The starting design was a 74-residue helical minibinder, modelled against the strands and neighboring loops of a bacterial DUF3574 domain-containing protein.

Target: MREYDLYVPLTYNDGTPIEPEKLGRLKDRLLDAFGGLTFFPQRSEGHWKVGDVAFRDEIVILRVLTADQARARRFFRSLKEELKRELRQEEILIVEKKAQVI

Starting binder: SKARELAETLKQIAQIAAENPELRSELAALILEIGEDYSPELGEAGQRYARAAMIRVLNGRPPIPDPDEFFKNQ

Backbone model:
Amino acid sequence: MREYDLYVPLTYNDGTPIEPEKLGRLKDRLLDAFGGLTFFPQRSEGHWKVGDVAFRDEIVILRVLTADQARARRFFRSLKEELKRELRQEEILIVEKKAQVI
Amino acid sequence: SKARELAETLKQIAQIAAENPELRSELAALILEIGEDYSPELGEAGQRYARAAMIRVLNGRPPIPDPDEFFKNQ
Repeated sequence: MREYDLYVPLTYNDGTPIEPEKLGRLKDRLLDAFGGLTFFPQRSEGHWKVGDVAFRDEIVILRVLTADQARARRFFRSLKEELKRELRQEEILIVEKKAQVI
Repeated sequence: SKARELAETLKQIAQIAAENPELRSELAALILEIGEDYSPELGEAGQRYARAAMIRVLNGRPPIPDPDEFFKNQ
């Protein structure tokens, strides 16, 4: 069993907000490919404090679990390159971890 | 303070990444692990700080956020 954590920025490099629809489509793609995902932060309780937008969460994590490592690696290698173009990022961080299901 | 300690450590990693751009992805992942190590003391605020630093390092955009400003509203 492998865990894949995809780290998705919420702004372009110039600070412009990335369109929320892009995140929605990304979530849908992960759901379609893997049947489920966990989205972080779940506790955005979320304290929009007065006027301090620059220090709010700049990134979200999309996590999937799968037993099919070969398919997941192919999927995420392709997705990484698409996201670099679509989100105008030099790099997109995806972390693979070994996970033991109890 | 633990917030200062975290920020100083992440500044050192950011400097290494600036001097060694080929290591950005590995150092970005290390930043995230360090932020998790500070969870007992800083809770999610430490993890949020590490994520903000990570994305700057990953994209070659130092400096990392000022810890005094970042943790003021946590």

Helix 3 made most of the contacts. Binder M54 rested on target Y7 and L93, binder L58 on target E91, I92 and L93, and binder R51 and I55 on target I59. From helix 2, L32 also met target Y7. Around this largely nonpolar patch, binder R24, E44, R48 and R56 formed salt bridges with target E90, R43, D57 and E58, respectively. Binder N59 and R61 hydrogen-bonded to target loops, while P65 and helix 4 lay against target F55.

All structures and binding effects here are computed estimates that experiments would need to confirm. Mutations are always in the binder, and each trial was compared with the baseline, the best design up to that point.

In the first trial, R24Y+A28V was predicted to weaken binding. On helix 2, R24 had paired with target E90, and A28 had grazed target L93. Tyrosine removes the charge and valine adds bulk, so either might have been responsible. The variant could not be placed reliably on the target.

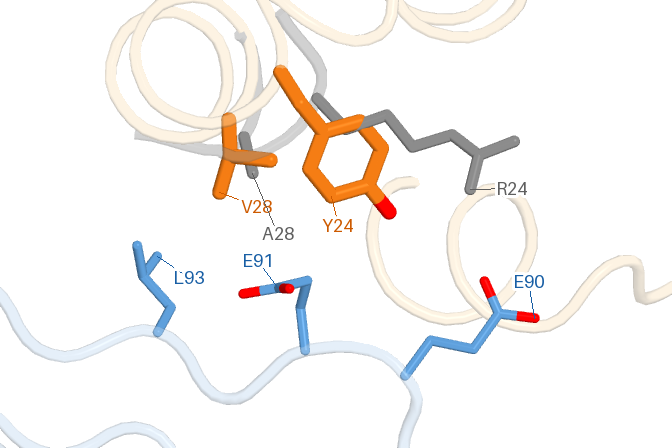
R24Y+A28V overlaid on the baseline pose near target E90, E91 and L93, with old side chains gray, new ones orange and target residues blue. These views use one predicted model apiece and draw its polar contacts as dashes; some don't hold up in repeat predictions, and the text doesn't count them.

Here's what E44M+R61D did: it lowered predicted affinity. Methionine could not keep E44's salt bridge to target R43, and aspartate shortened and reversed the charge of a loop residue that had hydrogen-bonded to the backbone of target N13. With no dependable pose, the blame could not be divided.

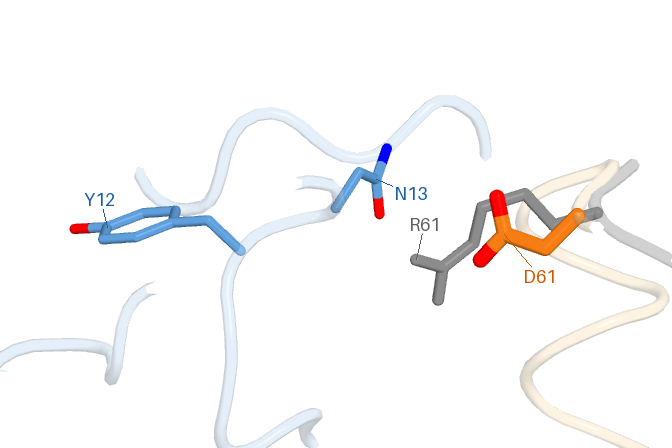
R61D overlaid on the baseline pose beside target Y12 and N13.

Carrying R51Q+N59K, the binder was predicted to attach far more firmly. Both positions lie on helix 3. Q51 kept arginine's packing on target I59 without the charge. N59 had hydrogen-bonded to target Q89 and the backbone of E90, whereas the longer lysine reached target T11, bonding to both side chain and backbone. Binder S25 also gained a hydrogen bond to target E91. The new T11 anchor is a plausible explanation, though neither mutation was tested alone. This became the baseline.

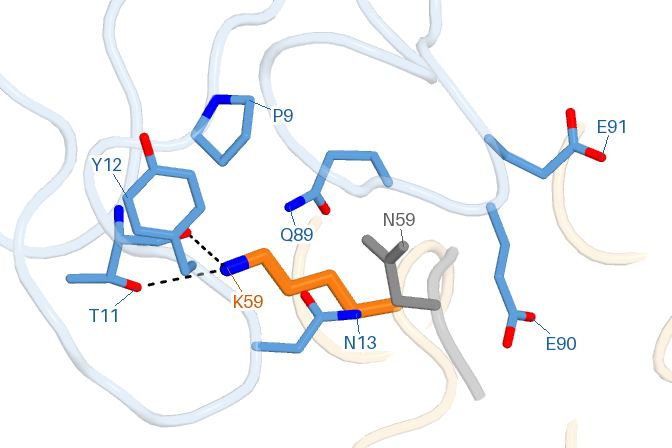
N59K among target T11, N13, Q89 and E90.

R24E+L58Y was computed to be strongly unfavorable, and gave no trustworthy pose. Glutamate put a negative charge where R24 had paired with target E90, inviting repulsion. Tyrosine may also have been too large for L58's place against target E91, I92 and L93.

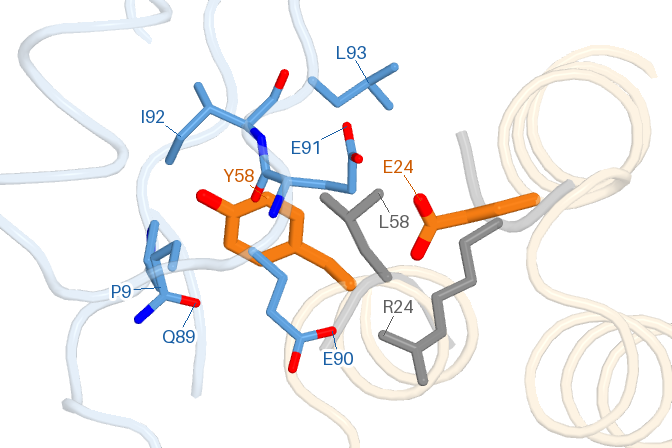
R24E+L58Y overlaid on the baseline pose near target E90, E91, I92 and L93.

R48K+L58R probably made a much worse binder, again without a settled pose. R48 had no stable contact in this baseline, and lysine preserved its charge. That makes L58R the likelier culprit, since a charged side chain is a poor substitute for leucine on a nonpolar surface.

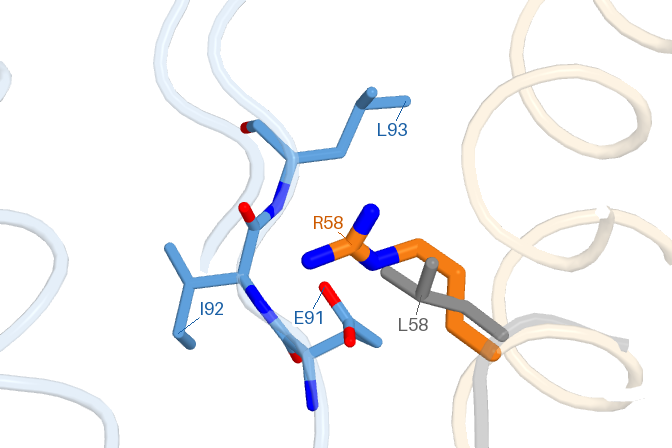
L58R overlaid on the baseline pose against target E91, I92 and L93.

Q51K+K59A was predicted to weaken binding sharply. Alanine cannot make K59's hydrogen bonds to target T11, and lysine returned a positive charge to the position over target I59. Either could have unsettled the complex, whose arrangement was left uncertain.

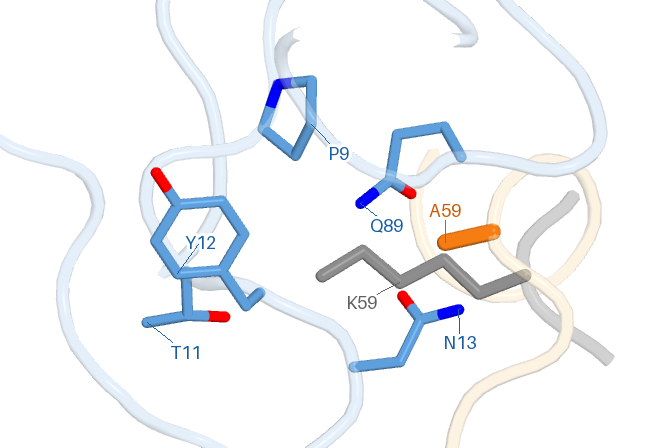
K59A overlaid on the baseline pose near target T11, Y12 and N13.

With A29I+Q47R, predicted affinity stayed about the same. On helix 2, isoleucine turned a glancing touch on target L93 into packing on L93 and V95. Position 47 made no lasting contact before or after, and binder K59 picked up target N13. The added packing brought no clear benefit, and the baseline was kept.

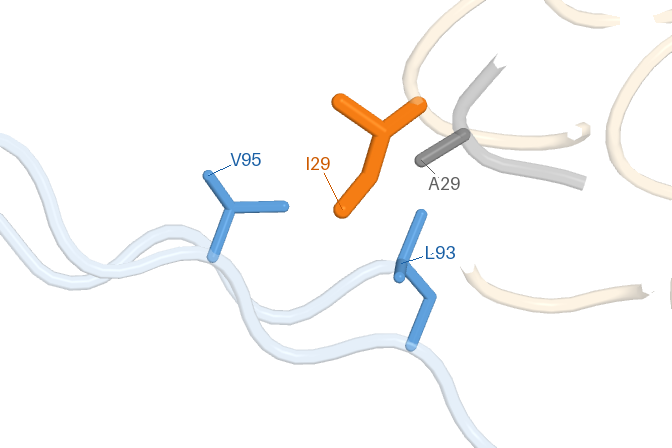
A29I beside target L93 and V95.

Carrying R24M+Q51N, the binder was expected to hold less firmly. Methionine gave up the salt bridge to target E90 and only brushed E91, while the shorter N51 still packed on target I59. Binder L58 lost its contact with target E91, and binder R61 its packing on target N13. Losing the charge pair may well have loosened this edge of the site.

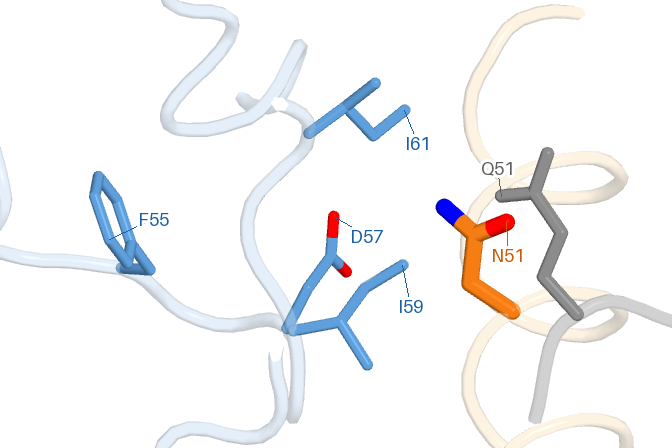
Q51N near target D57, I59 and I61.

R48M+Q51V came out strongly unfavorable in the predictions, with no reliable pose. R48 had no stable contact to lose, which points tentatively to position 51. Valine branches close to the backbone and favors helices less than glutamine, so it may have fitted poorly over target I59.

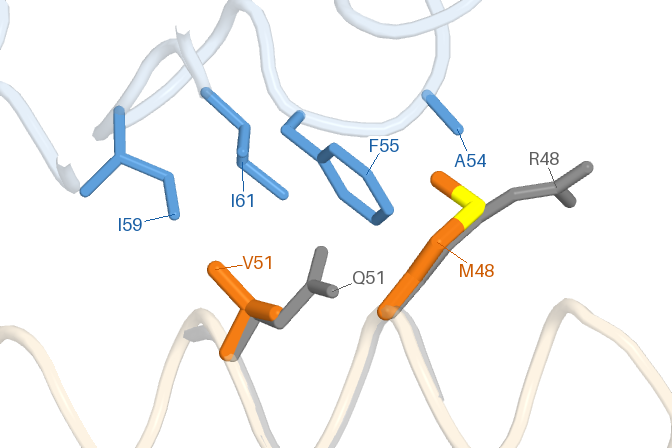
R48M+Q51V overlaid on the baseline pose near target F55, I59 and I61.

R56Q+P65A probably made a worse binder. On helix 3, R56 had formed a salt bridge with target E58, while P65 in the following loop had no regular partner. The pose moved, and both new residues settled on target W48. Binder I55 gained target D57, and binder K59 traded its bond to the side chain of target T11 for one to N13. The new contacts apparently did not repay the lost ones.

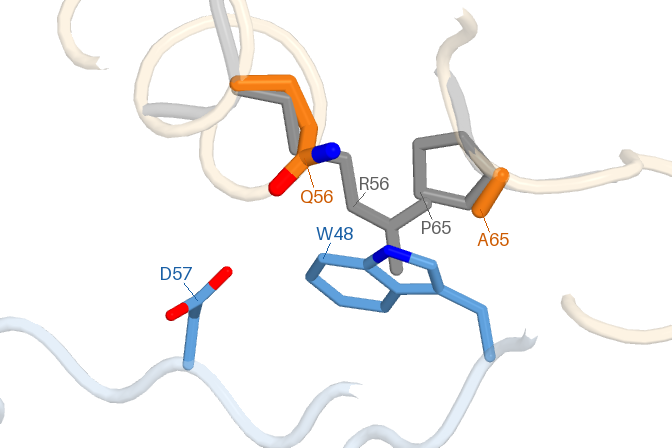
R56Q+P65A near target W48 and D57, with the old binder overlaid on the new pose.

P62T+P63E was predicted to strengthen binding. Neither loop position held a target contact before or after, but the pose shifted. Binder I55 now packed on target D57, binder R56 formed a salt bridge with it, and binder K59 took over from R61 in packing on target N13. Replacing two rigid prolines may have let helix 3 seat differently. This became the baseline.

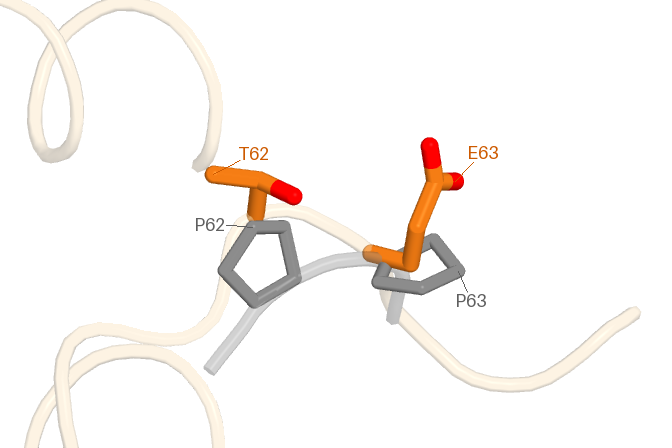
P62T+P63E, with the old binder overlaid on the new pose and no target residue close enough to draw.

A52V+R61H lowered predicted affinity. Valine on helix 3 gained just a light touch on target D57, and histidine grazed target N13 where arginine had bonded to its backbone. These small changes do not clearly explain the result, though valine's weaker preference for helices could have contributed.

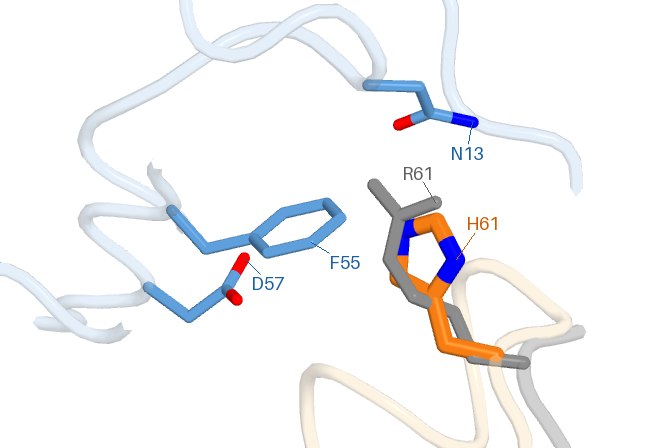
R61H near target N13, F55 and D57.

Carrying K59T+R61D, the binder was predicted to attach much less firmly and found no convincing pose. Both original residues had held the target loop containing T11 and N13. Threonine can hydrogen-bond, but was probably too short to span lysine's distance to T11. Aspartate at 61 may have added to the damage.

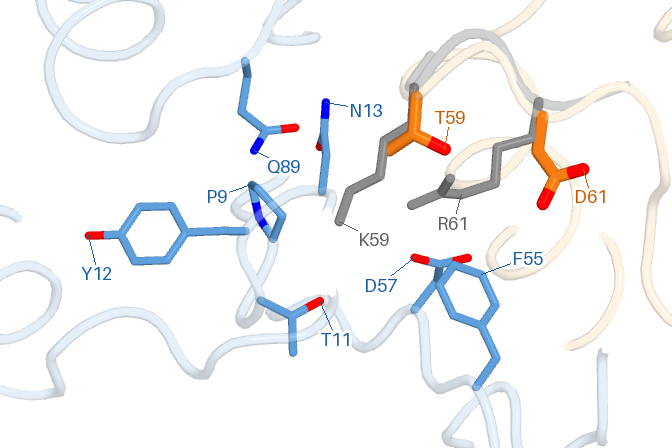
K59T+R61D overlaid on the baseline pose near target T11, N13 and D57.

E36K+R56L was computed to be highly unfavorable. On helix 2, a salt bridge with target K97 became two positive charges close together. L56 packed on target V50 and F55 but gave up the salt bridge to D57. Binder K59 also lost its bond to the side chain of target T11, bonding to N13 and Q89 instead. The poorer charge matching probably outweighed the added packing.

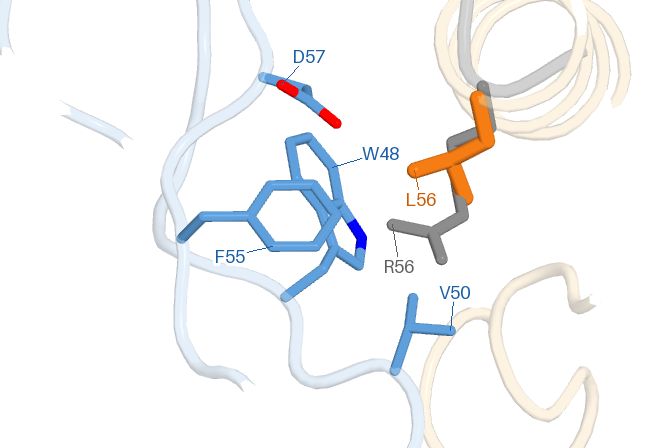
R56L among target W48, V50, F55 and D57.

Q51D+F70V probably made a worse binder. D51 stayed on target I59 and added a salt bridge to target R43, while V70 on helix 4 met target W48, where phenylalanine had no stable contact. The pose shifted, bringing binder A52 and P65 onto target F55. These gains do not explain the decline, though a charge beside nonpolar I59 might be costly.

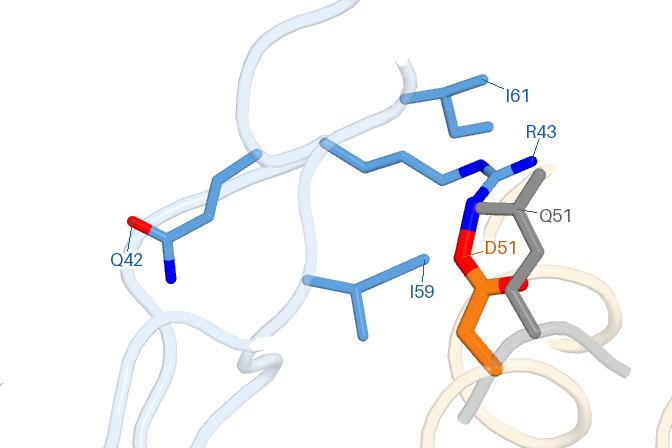
Q51D near target R43, I59 and I61.

V57I+F71L left predicted binding essentially as it was. These conservative swaps on helices 3 and 4 made no lasting target contact, nor had the residues they replaced. Binder R48 gained packing on target R43, and binder A52 and F70 on target W48, but the baseline stood.

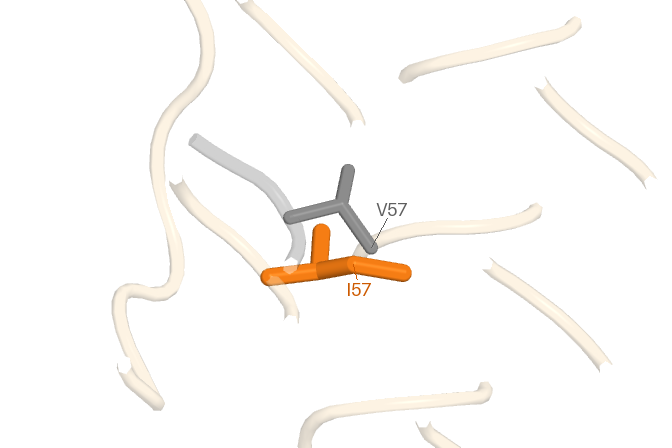
V57I, with no target residue close enough to draw.

K11Q+R61N raised predicted affinity. Position 11 on helix 1 stayed off the interface, and N61 let go of the backbone of target N13. Binder R48 gained packing on target R43, while binder E36 lost its salt bridge to target K97. The contacts do not account for the improvement, but they suggest that both lost interactions were dispensable. This became the baseline.

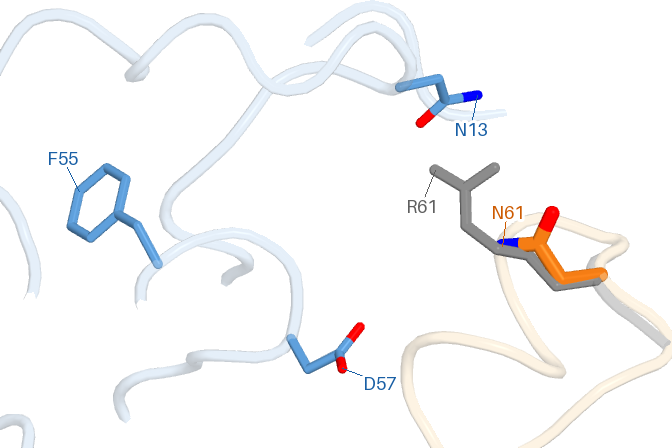
R61N near target N13, F55 and D57.

Carrying A53V+P67V, the binder was expected to hold far less firmly. Neither position had a steady target contact in either design, yet the pose moved and binder I55 and R56 lost their packing on target D57. The mutations may have acted indirectly, by disturbing how helices 3 and 4 sat together.

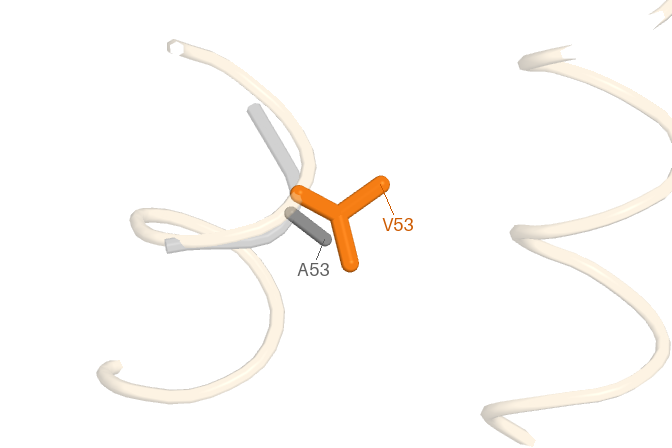
A53V, with no target residue close enough to draw.

T9I+A28G was probably a neutral change. Position 9 on helix 1 remained without a target partner, and glycine grazed target L93 much as alanine had. The baseline was unchanged.

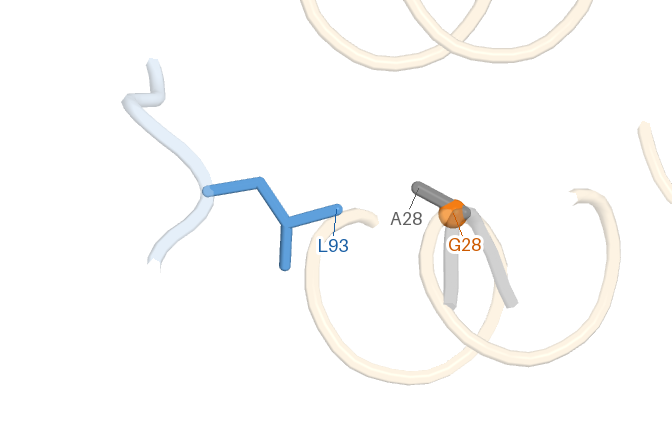
A28G beside target L93.

The best design overall carried K11Q+R51Q+N59K+R61N+P62T+P63E. It was predicted to bind far better than the start, with a confidently modelled interface.

Final binder: SKARELAETLQQIAQIAAENPELRSELAALILEIGEDYSPELGEAGQRYAQAAMIRVLKGNTEIPDPDEFFKNQ

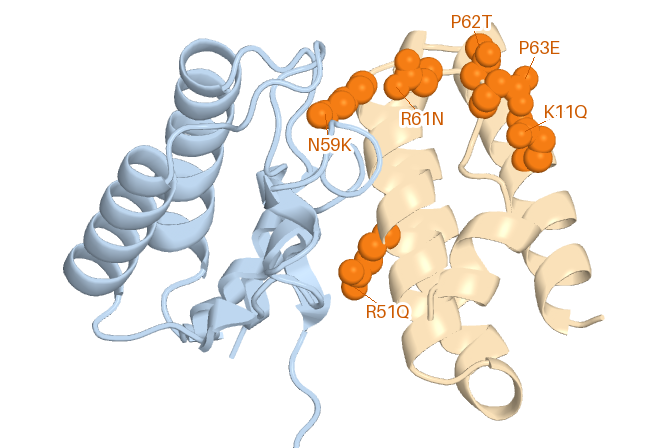
The final complex, with the target pale blue, the binder pale orange and side chains that differ from the start shown as orange spheres.

For this target, the predictions favor a nonpolar center, with binder L32, M54, I55 and L58 covering target Y7, P9, I59 and L93. Around it they favor a long lysine at binder 59 to reach target T11, arginines at binder 24 and 56 to pair with target E90 and D57, and serine at binder 25 to bond with target E91. Neutral glutamine at binder 51 suited target I59, as every variant that replaced it fared worse. In the loop after helix 3, threonine and glutamate were preferred to the two prolines, and asparagine at 61 worked without a target contact.

The predictions argue against tyrosine or arginine at binder 58, short side chains at 59, aspartate at 61, losing either paired arginine, and lysine at 36 facing target K97. They also caution against valine at 53 and 67, despite the lack of direct contact there. Because mutations came in pairs, each single-position preference remains an inference.